# Minibinder design against a Bacillota serine acetyltransferase

Target sequence: MATMIWSLNIALHSCDISPEAIIGKGFKIYHSVGIVIGNVRIGENLKIFQNVTIGSAVNNREKMIGDNVCLFSGCCVLNKIGDNVVVGANSVVLDEFPSNVTIAGIPAKIIKTKKAKLLNKAHIKKMGSLQQGM

Starting binder: DEESEEEKLIEVLERVVEKFSFRVAKPVVLKILRSIPSKEARKKILEKFIKLLKKKGDSEKDKKLIRFAEELLKKL

Predicted structure:
């Protein structure tokens, strides 16, 4: 009975978020179709698009996804990622990733790094000493 | 290296099935299979995945995944 009602609810709403999930304020869902979120702990200002899956290898006692993360359509996040991370469309995240990166692919790899020093690149260029390639 | 990429994908599928519920595993399996451009490669990987599931045992999760994977195989 409960299993059948649960299955009908998913089919009608296309959004399956665990009641045990702990999600910080500012959570935004763009097109709540095909969303699956397991028993996870997520920081603030998460943005997700359609067909995003978030599953946890750990329980919701440890933060799995940090703050200000953007998960593009069709991606799966299955391990810990830090703050200010962008996950590219249709990517599958199987490994842990630090803050301030853009990751993509199957399995996902870092394709861009947003270092704290690079956030002030214009000011550092005035001083003429920092050489970090693109 | 086609054989190396195939092994990677099978390993990914195994890791997902082992650690996650059917609810999470199902959409992940679909996304991985959709990433494979060749119908022949998708069928081959799916057949290997089904064999691995049947070898692992009789858990309710494994039975659900086997049914799901067999239905996908019929559609290829």

All structures and binding outcomes here come from computational prediction, not measurement.

## Helix 2 and the target's strands

Step 1 combined R15D, R23Q and I32F. The binder's Arg15 had salt-bridged to target Asp95 and rested on Leu94, Arg23 had bonded to target Asp16 and Ile37, and Ile32 had grazed target Val92. Predicted binding stayed about level with the starting design, which remained the current lead. Both salt bridges disappeared and the pose shifted, while Phe32 settled against target Val92, Leu94 and Ile106. The added hydrophobic packing may have offset the polar losses.

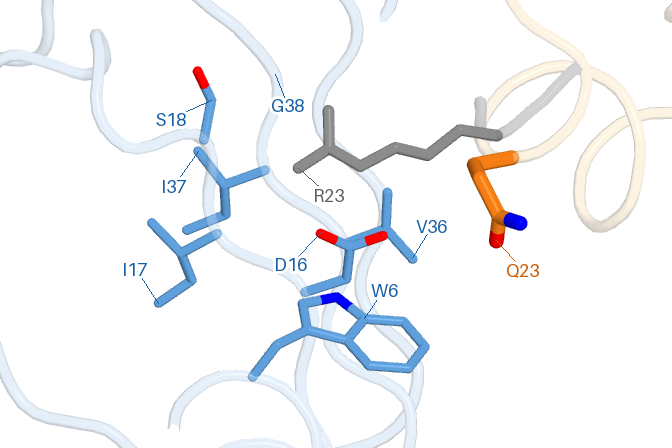
R23Q near target Asp16, Val36 and Ile37, with the old side chain gray, the new one orange and target residues blue. These views use one predicted model apiece and draw its polar contacts as dashes; the text follows the consensus of the predictions, so the two can differ.

Step 2 made the single mutation V24I in helix 2, where the valine had lain against target Gly55. Predicted affinity was higher, and this became the current lead. Ile24 touched the same glycine, so the contacts offered no clear explanation. Glycine leaves room beside the backbone, which the extra carbon may have filled.

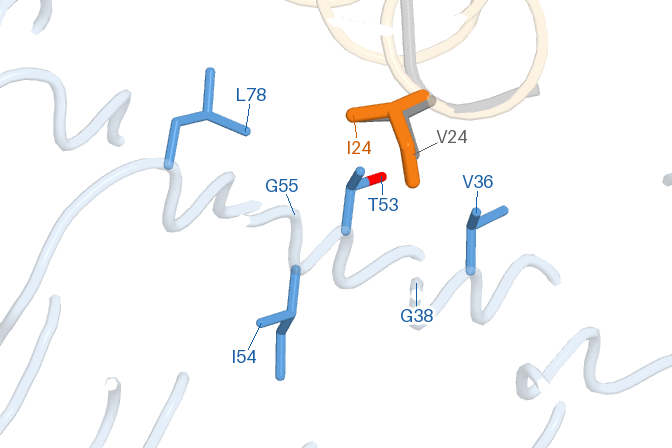
V24I among target Thr53, Gly55 and Leu78.

Step 3 paired P27R with K31R. Pro27 had touched target Val36, while Lys31 had lain on target Gly74 and Cys76 and hydrogen-bonded to the Gly74 backbone. The computed result was a gain, and both mutations were carried forward. Arg27 hydrogen-bonded to target Thr53 and the backbone of Gly34 and Asn51, and Arg31 to the backbone of Asn51 and Gly74. Arginine can donate hydrogen bonds to several backbone carbonyls at once, which plausibly helped, though neither mutation could be credited separately.

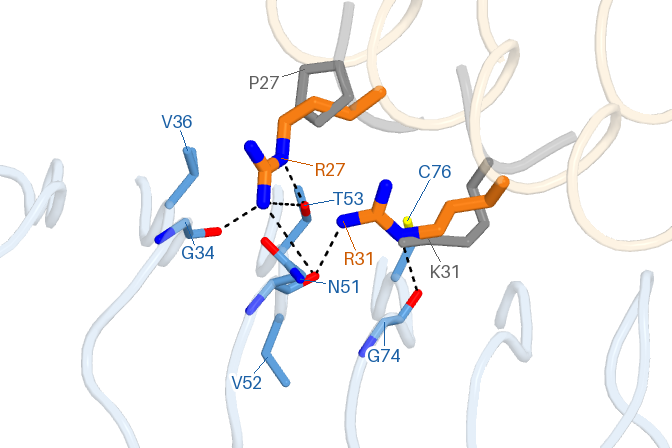
K31R and P27R near target Gly34, Asn51, Thr53 and Gly74.

## Helix 1 and the surface around target Leu94

Step 4 introduced L9R and V12K in helix 1. Leu9 had packed against target Ile106, and Val12 against target Leu94, Ile106 and Pro107. Modelled binding deteriorated, and the current lead was kept. Arg9 found no stable partner, although Lys12 still lay on target Leu94 and Pro107 and bonded to the Ile106 backbone. Charged side chains probably covered this hydrophobic patch less well.

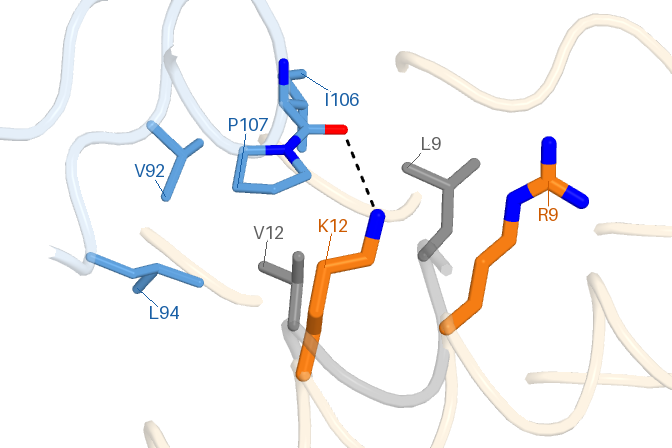
V12K and L9R beside target Leu94, Ile106 and Pro107.

Step 5 tried V12A, at the same patch, with I32E, where the isoleucine had touched target Ile106. Expected affinity was far lower than the current lead's, and the pair was dropped. The complex could not be modelled with confidence, so no new contacts could be assigned. Shrinking one hydrophobic side chain and charging its neighbor may have undermined the patch from both helices.

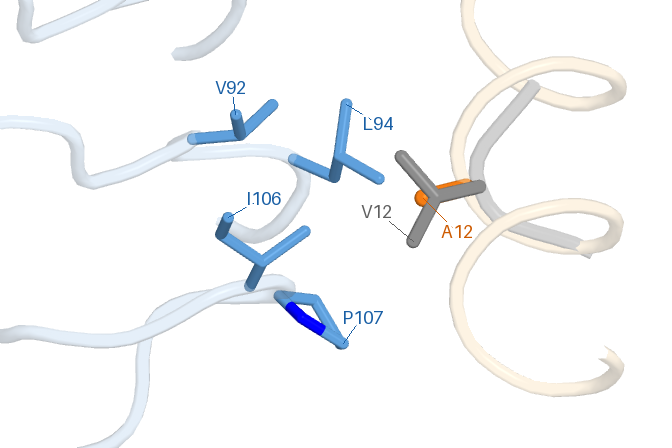
V12A near target Val92, Leu94, Ile106 and Pro107.

Step 6 made R15E, R27K and R31K. Arg15 had engaged target Leu94 and Asp95, Arg27 had bonded to target Gly34, Asn51 and Thr53, and Arg31 to target Asn51 and Gly74. The prediction was a large loss, leaving the current lead in place. Glu15 lost the salt bridge, Lys27 packed without hydrogen bonding, and Lys31 kept its bond to target Gly74 but not Asn51. These polar losses probably added up, though their shares were unresolved.

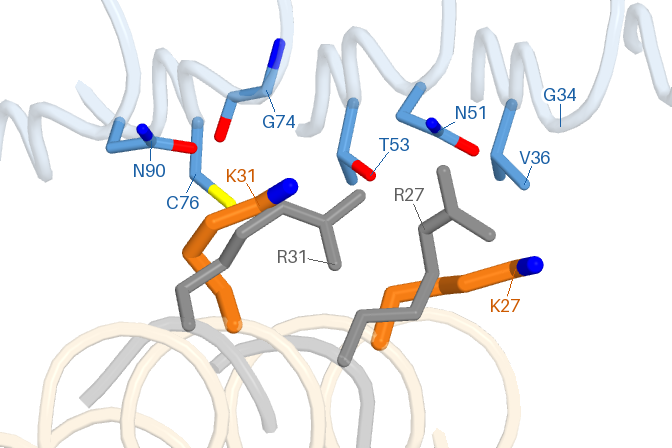
R31K and R27K near target Gly34, Asn51, Thr53 and Gly74.

Step 7 tested E5R, early in helix 1, where the glutamate had made no lasting contact with the target. Computed binding persisted essentially unchanged, and the mutation was not adopted. Arg5 found no steady partner either, suggesting that charge mattered little this far out.

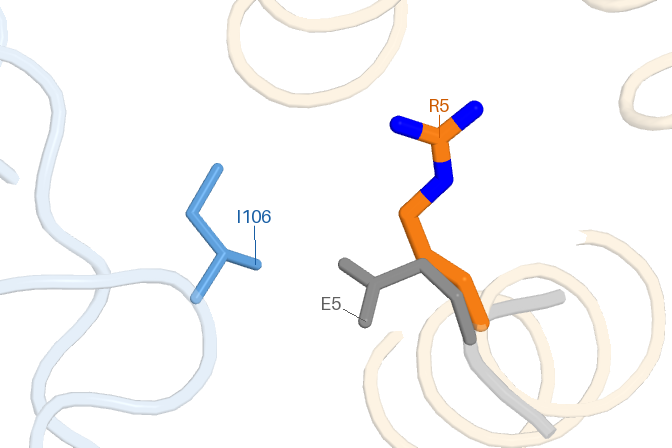
E5R with target Ile106.

## The middle of helix 2

Step 8 combined I24V and V28I. In the current lead, Ile24 packed against target Leu78, and Val28 against target Cys76 and Val92. Predicted affinity was much lower, and neither mutation was kept. Val24 only brushed target Leu78, while Ile28 met target Cys76 and Leu78. The reversion at 24 undid the gain of step 2, and the bulkier residue at 28 may also have fitted poorly, so moving a carbon between these sites was not an even trade.

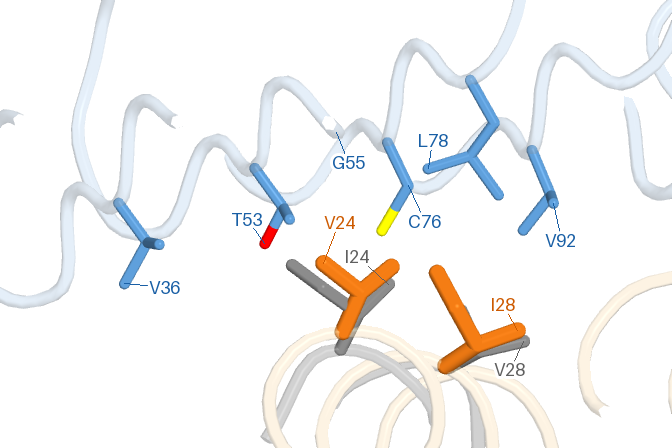
V28I and I24V near target Cys76, Leu78 and Val92.

Step 9 made I24Q and R27M, replacing the isoleucine on target Leu78 and the arginine bonded to target Gly34, Asn51 and Thr53. The modelled outcome was a large loss, and the current lead stood. Gln24 made only glancing contact with target Gly55 and Ser56, and Met27 with target Thr53. A polar amide likely suited the leucine's surroundings poorly, while methionine supplied neither the hydrogen bonds nor close packing.

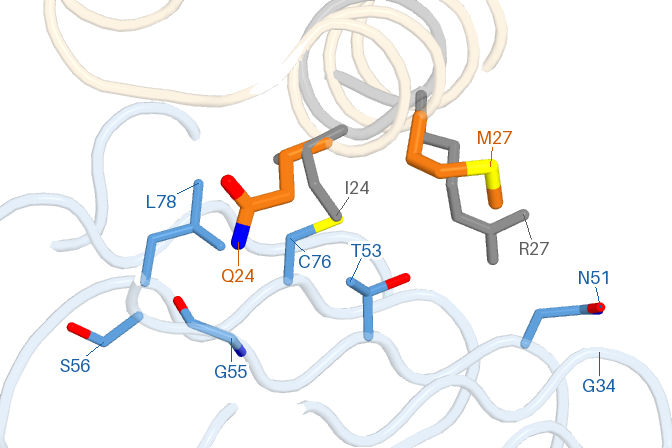
R27M and I24Q near target Thr53, Gly55, Ser56 and Leu78.

## The charged edges and outlying positions

Step 10 tested R15H alone. Arg15 had rested on target Leu94, bonded to its backbone and paired with target Asp95. Predicted binding weakened, so the arginine stayed. His15 preserved the packing but neither polar interaction, probably because it is shorter and mostly uncharged. The salt bridge thus appeared useful in this pose, although its loss had been tolerated in the shifted pose of step 1.

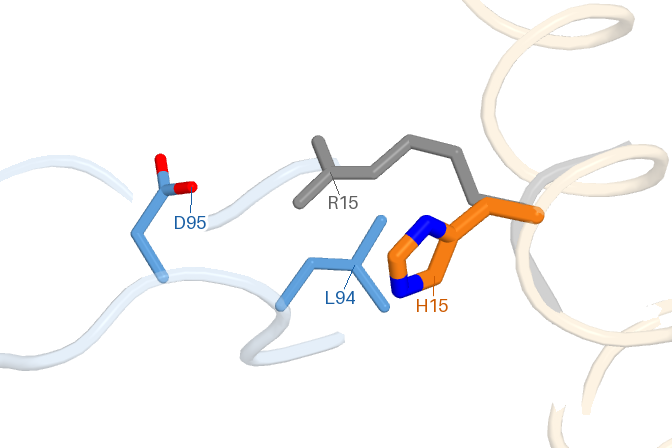
R15H beside target Leu94 and Asp95.

Step 11 brought together K8E, R23E and R27F. Lys8 had touched target Pro107, Arg23 had paired with target Asp16 and lain on Val36, and Arg27 had bonded around target Thr53. Computed affinity was lower than the current lead's, and the set was discarded. Glu8 gained a salt bridge to target Lys109, but Glu23 lost steady contact and Phe27 packed only on target Val36. The new ion pair apparently could not make up for the losses along helix 2, where Glu23 also put a like charge near target Asp16.

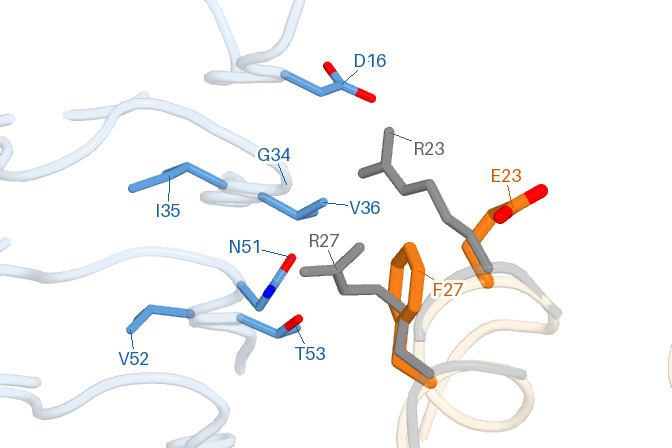
R27F and R23E near target Asp16, Val36 and Thr53.

Step 12 made K74G in the binder's helix 4, where the lysine had no steady target contact. The prediction was no real change, and the current lead was retained. The glycine also stayed clear of the target, which likely explained the indifference, although Arg15 lost its bond to the target Leu94 backbone.

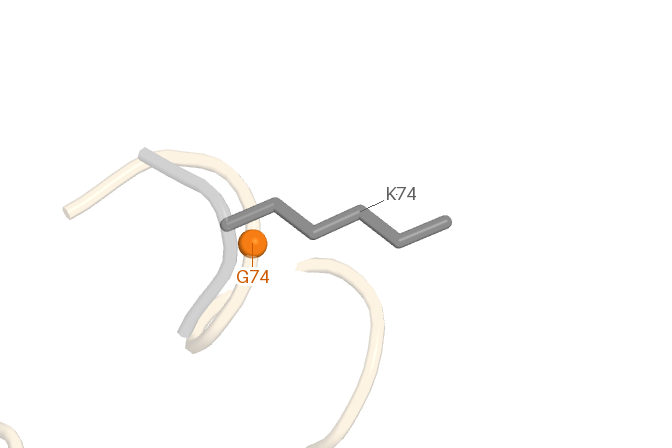
K74G, with no target residue close enough to be drawn.

Step 13 combined E5R, I24Q and I32V. Glu5 had lacked a partner, Ile24 had packed on target Leu78, and Ile32 on target Ile106. Modelled binding deteriorated, and none of the mutations was retained. Arg5 remained unengaged, Gln24 skimmed target Gly55 and Ser56, and Val32 only brushed target Ile106. Glutamine at 24 was the likeliest cause, given step 9, but it was not isolated.

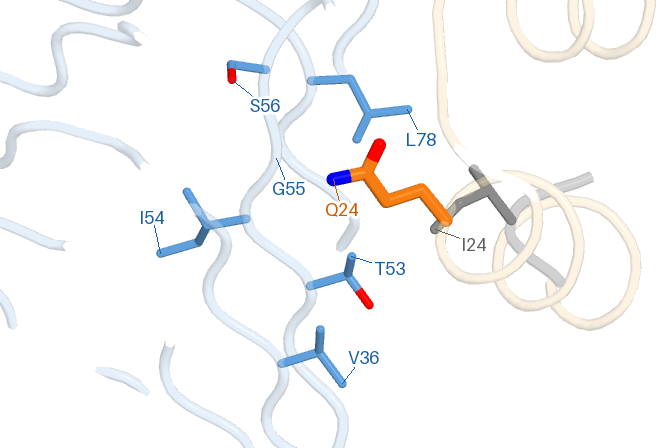
I24Q near target Gly55, Ser56 and Leu78.

Step 14 paired V16L with R23F. The binder's Val16 had packed against target Leu94, and Arg23 against target Val36 and Asp16, with a salt bridge to the latter. Expected affinity was lower, so the current lead was unchanged. Leu16 left target Leu94 and only grazed Leu78, while Phe23 kept the Val36 contact but could not pair with the aspartate. Either loss could have contributed.

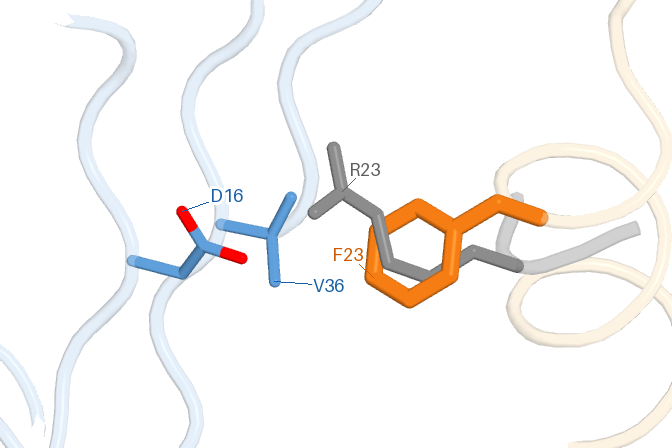
R23F beside target Asp16 and Val36.

## Helix 2 and its surroundings

Step 15 made R27P, I32V and K43R. Arg27 had held its hydrogen bonds to target Gly34, Asn51 and Thr53, Ile32 had packed on target Ile106, and Lys43 in helix 3 had no lasting target contact. The computed result was a gain, and all three mutations entered the current lead. Pro27 rested on target Thr53, Val32 lightly touched target Val92 and Ile106, and Arg43 stayed unengaged. Meanwhile Arg23 gained bonds to the backbone of target Asp16 and Ile37, and Ile24 reached target Thr53. Helix 2 may have seated better, although no single mutation could be credited. Arg27's hydrogen bonds were evidently dispensable in this combination.

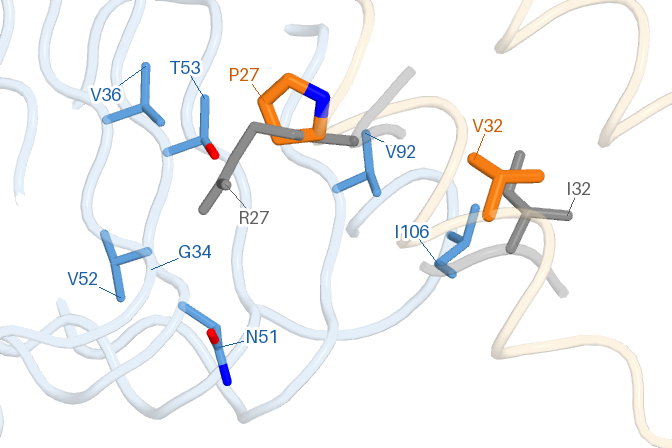
R27P and I32V near target Thr53, Val92 and Ile106.

Step 16 tried E5R, V28A and K55E. Val28 had packed on target Cys76 and Leu78, while the binder's Glu5 and Lys55 had no steady partners. Predicted binding remained about the same, and the current lead was kept. Ala28 held only target Cys76, Arg5 bonded to the target Ile106 backbone, and Glu55 made no lasting contact. Leu9 and Val12 lost touch with target Ile106, while Arg31 reached target Val92, so small gains and losses may have cancelled.

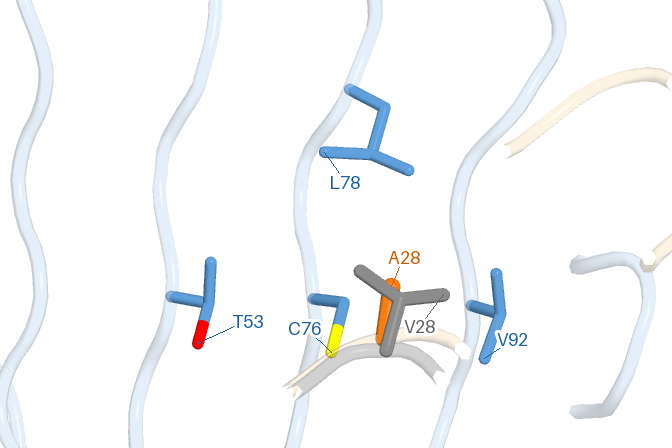
V28A near target Cys76, Leu78 and Val92.

Step 17 made E14R and K19L in helix 1. Glu14 had no stable target contact, and Lys19 had lain against target Ala57. Modelled affinity was about the same, and neither mutation was adopted. Arg14 found no partner and Leu19 only grazed the alanine, suggesting that both sites were peripheral.

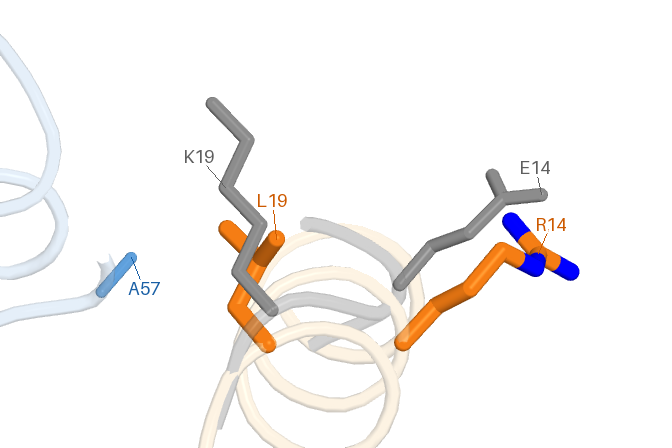
K19L and E14R with target Ala57.

## The interface as a whole

The best design came from step 15 and differed from the start by V24I, K31R, I32V and K43R. Its interface was modelled with confidence, and its predicted binding was far better than the starting design's.

Final binder: DEESEEEKLIEVLERVVEKFSFRIAKPVVLRVLRSIPSKEARRKILEKFIKLLKKKGDSEKDKKLIRFAEELLKKL

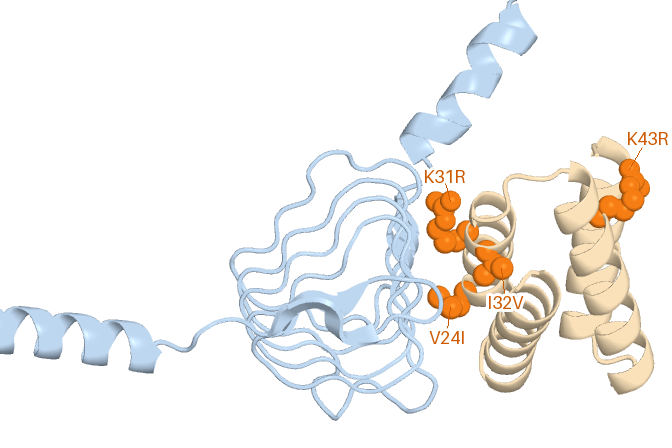
The final complex, with the target pale blue, the binder pale orange and side chains that differ from the start as orange spheres.

The predictions favored a hydrophobic center. Binder Leu9 and Val12 covered the target's Leu94, Ile106 and Pro107 patch, and Phe20, which was never varied, lay over target Gly55 to Ala57 and Leu78. Isoleucine at 24, against target Thr53 and Gly55, was the only gain isolated to one mutation. Valine at 28 met target Cys76 and Leu78, with alanine tolerated in one combination. Position 32 accepted hydrophobic residues of different sizes.

Around that center, the predictions favored arginines: at 15 for target Asp95, at 23 for target Asp16 and nearby backbone, and at 31 beside target Gly74, Cys76 and Asn90, hydrogen-bonding to the last. Only Arg15 was tested alone. Position 27 did well as proline or arginine, whereas lysine, methionine and phenylalanine appeared only in designs predicted to bind worse.

The predictions argued against charges at 9, 12 or 32, valine or glutamine at 24, and giving up the salt bridges without compensating packing, though much of this evidence came from combined mutations. Changes at binder positions 5, 14, 19, 55 and 74 showed little computed effect.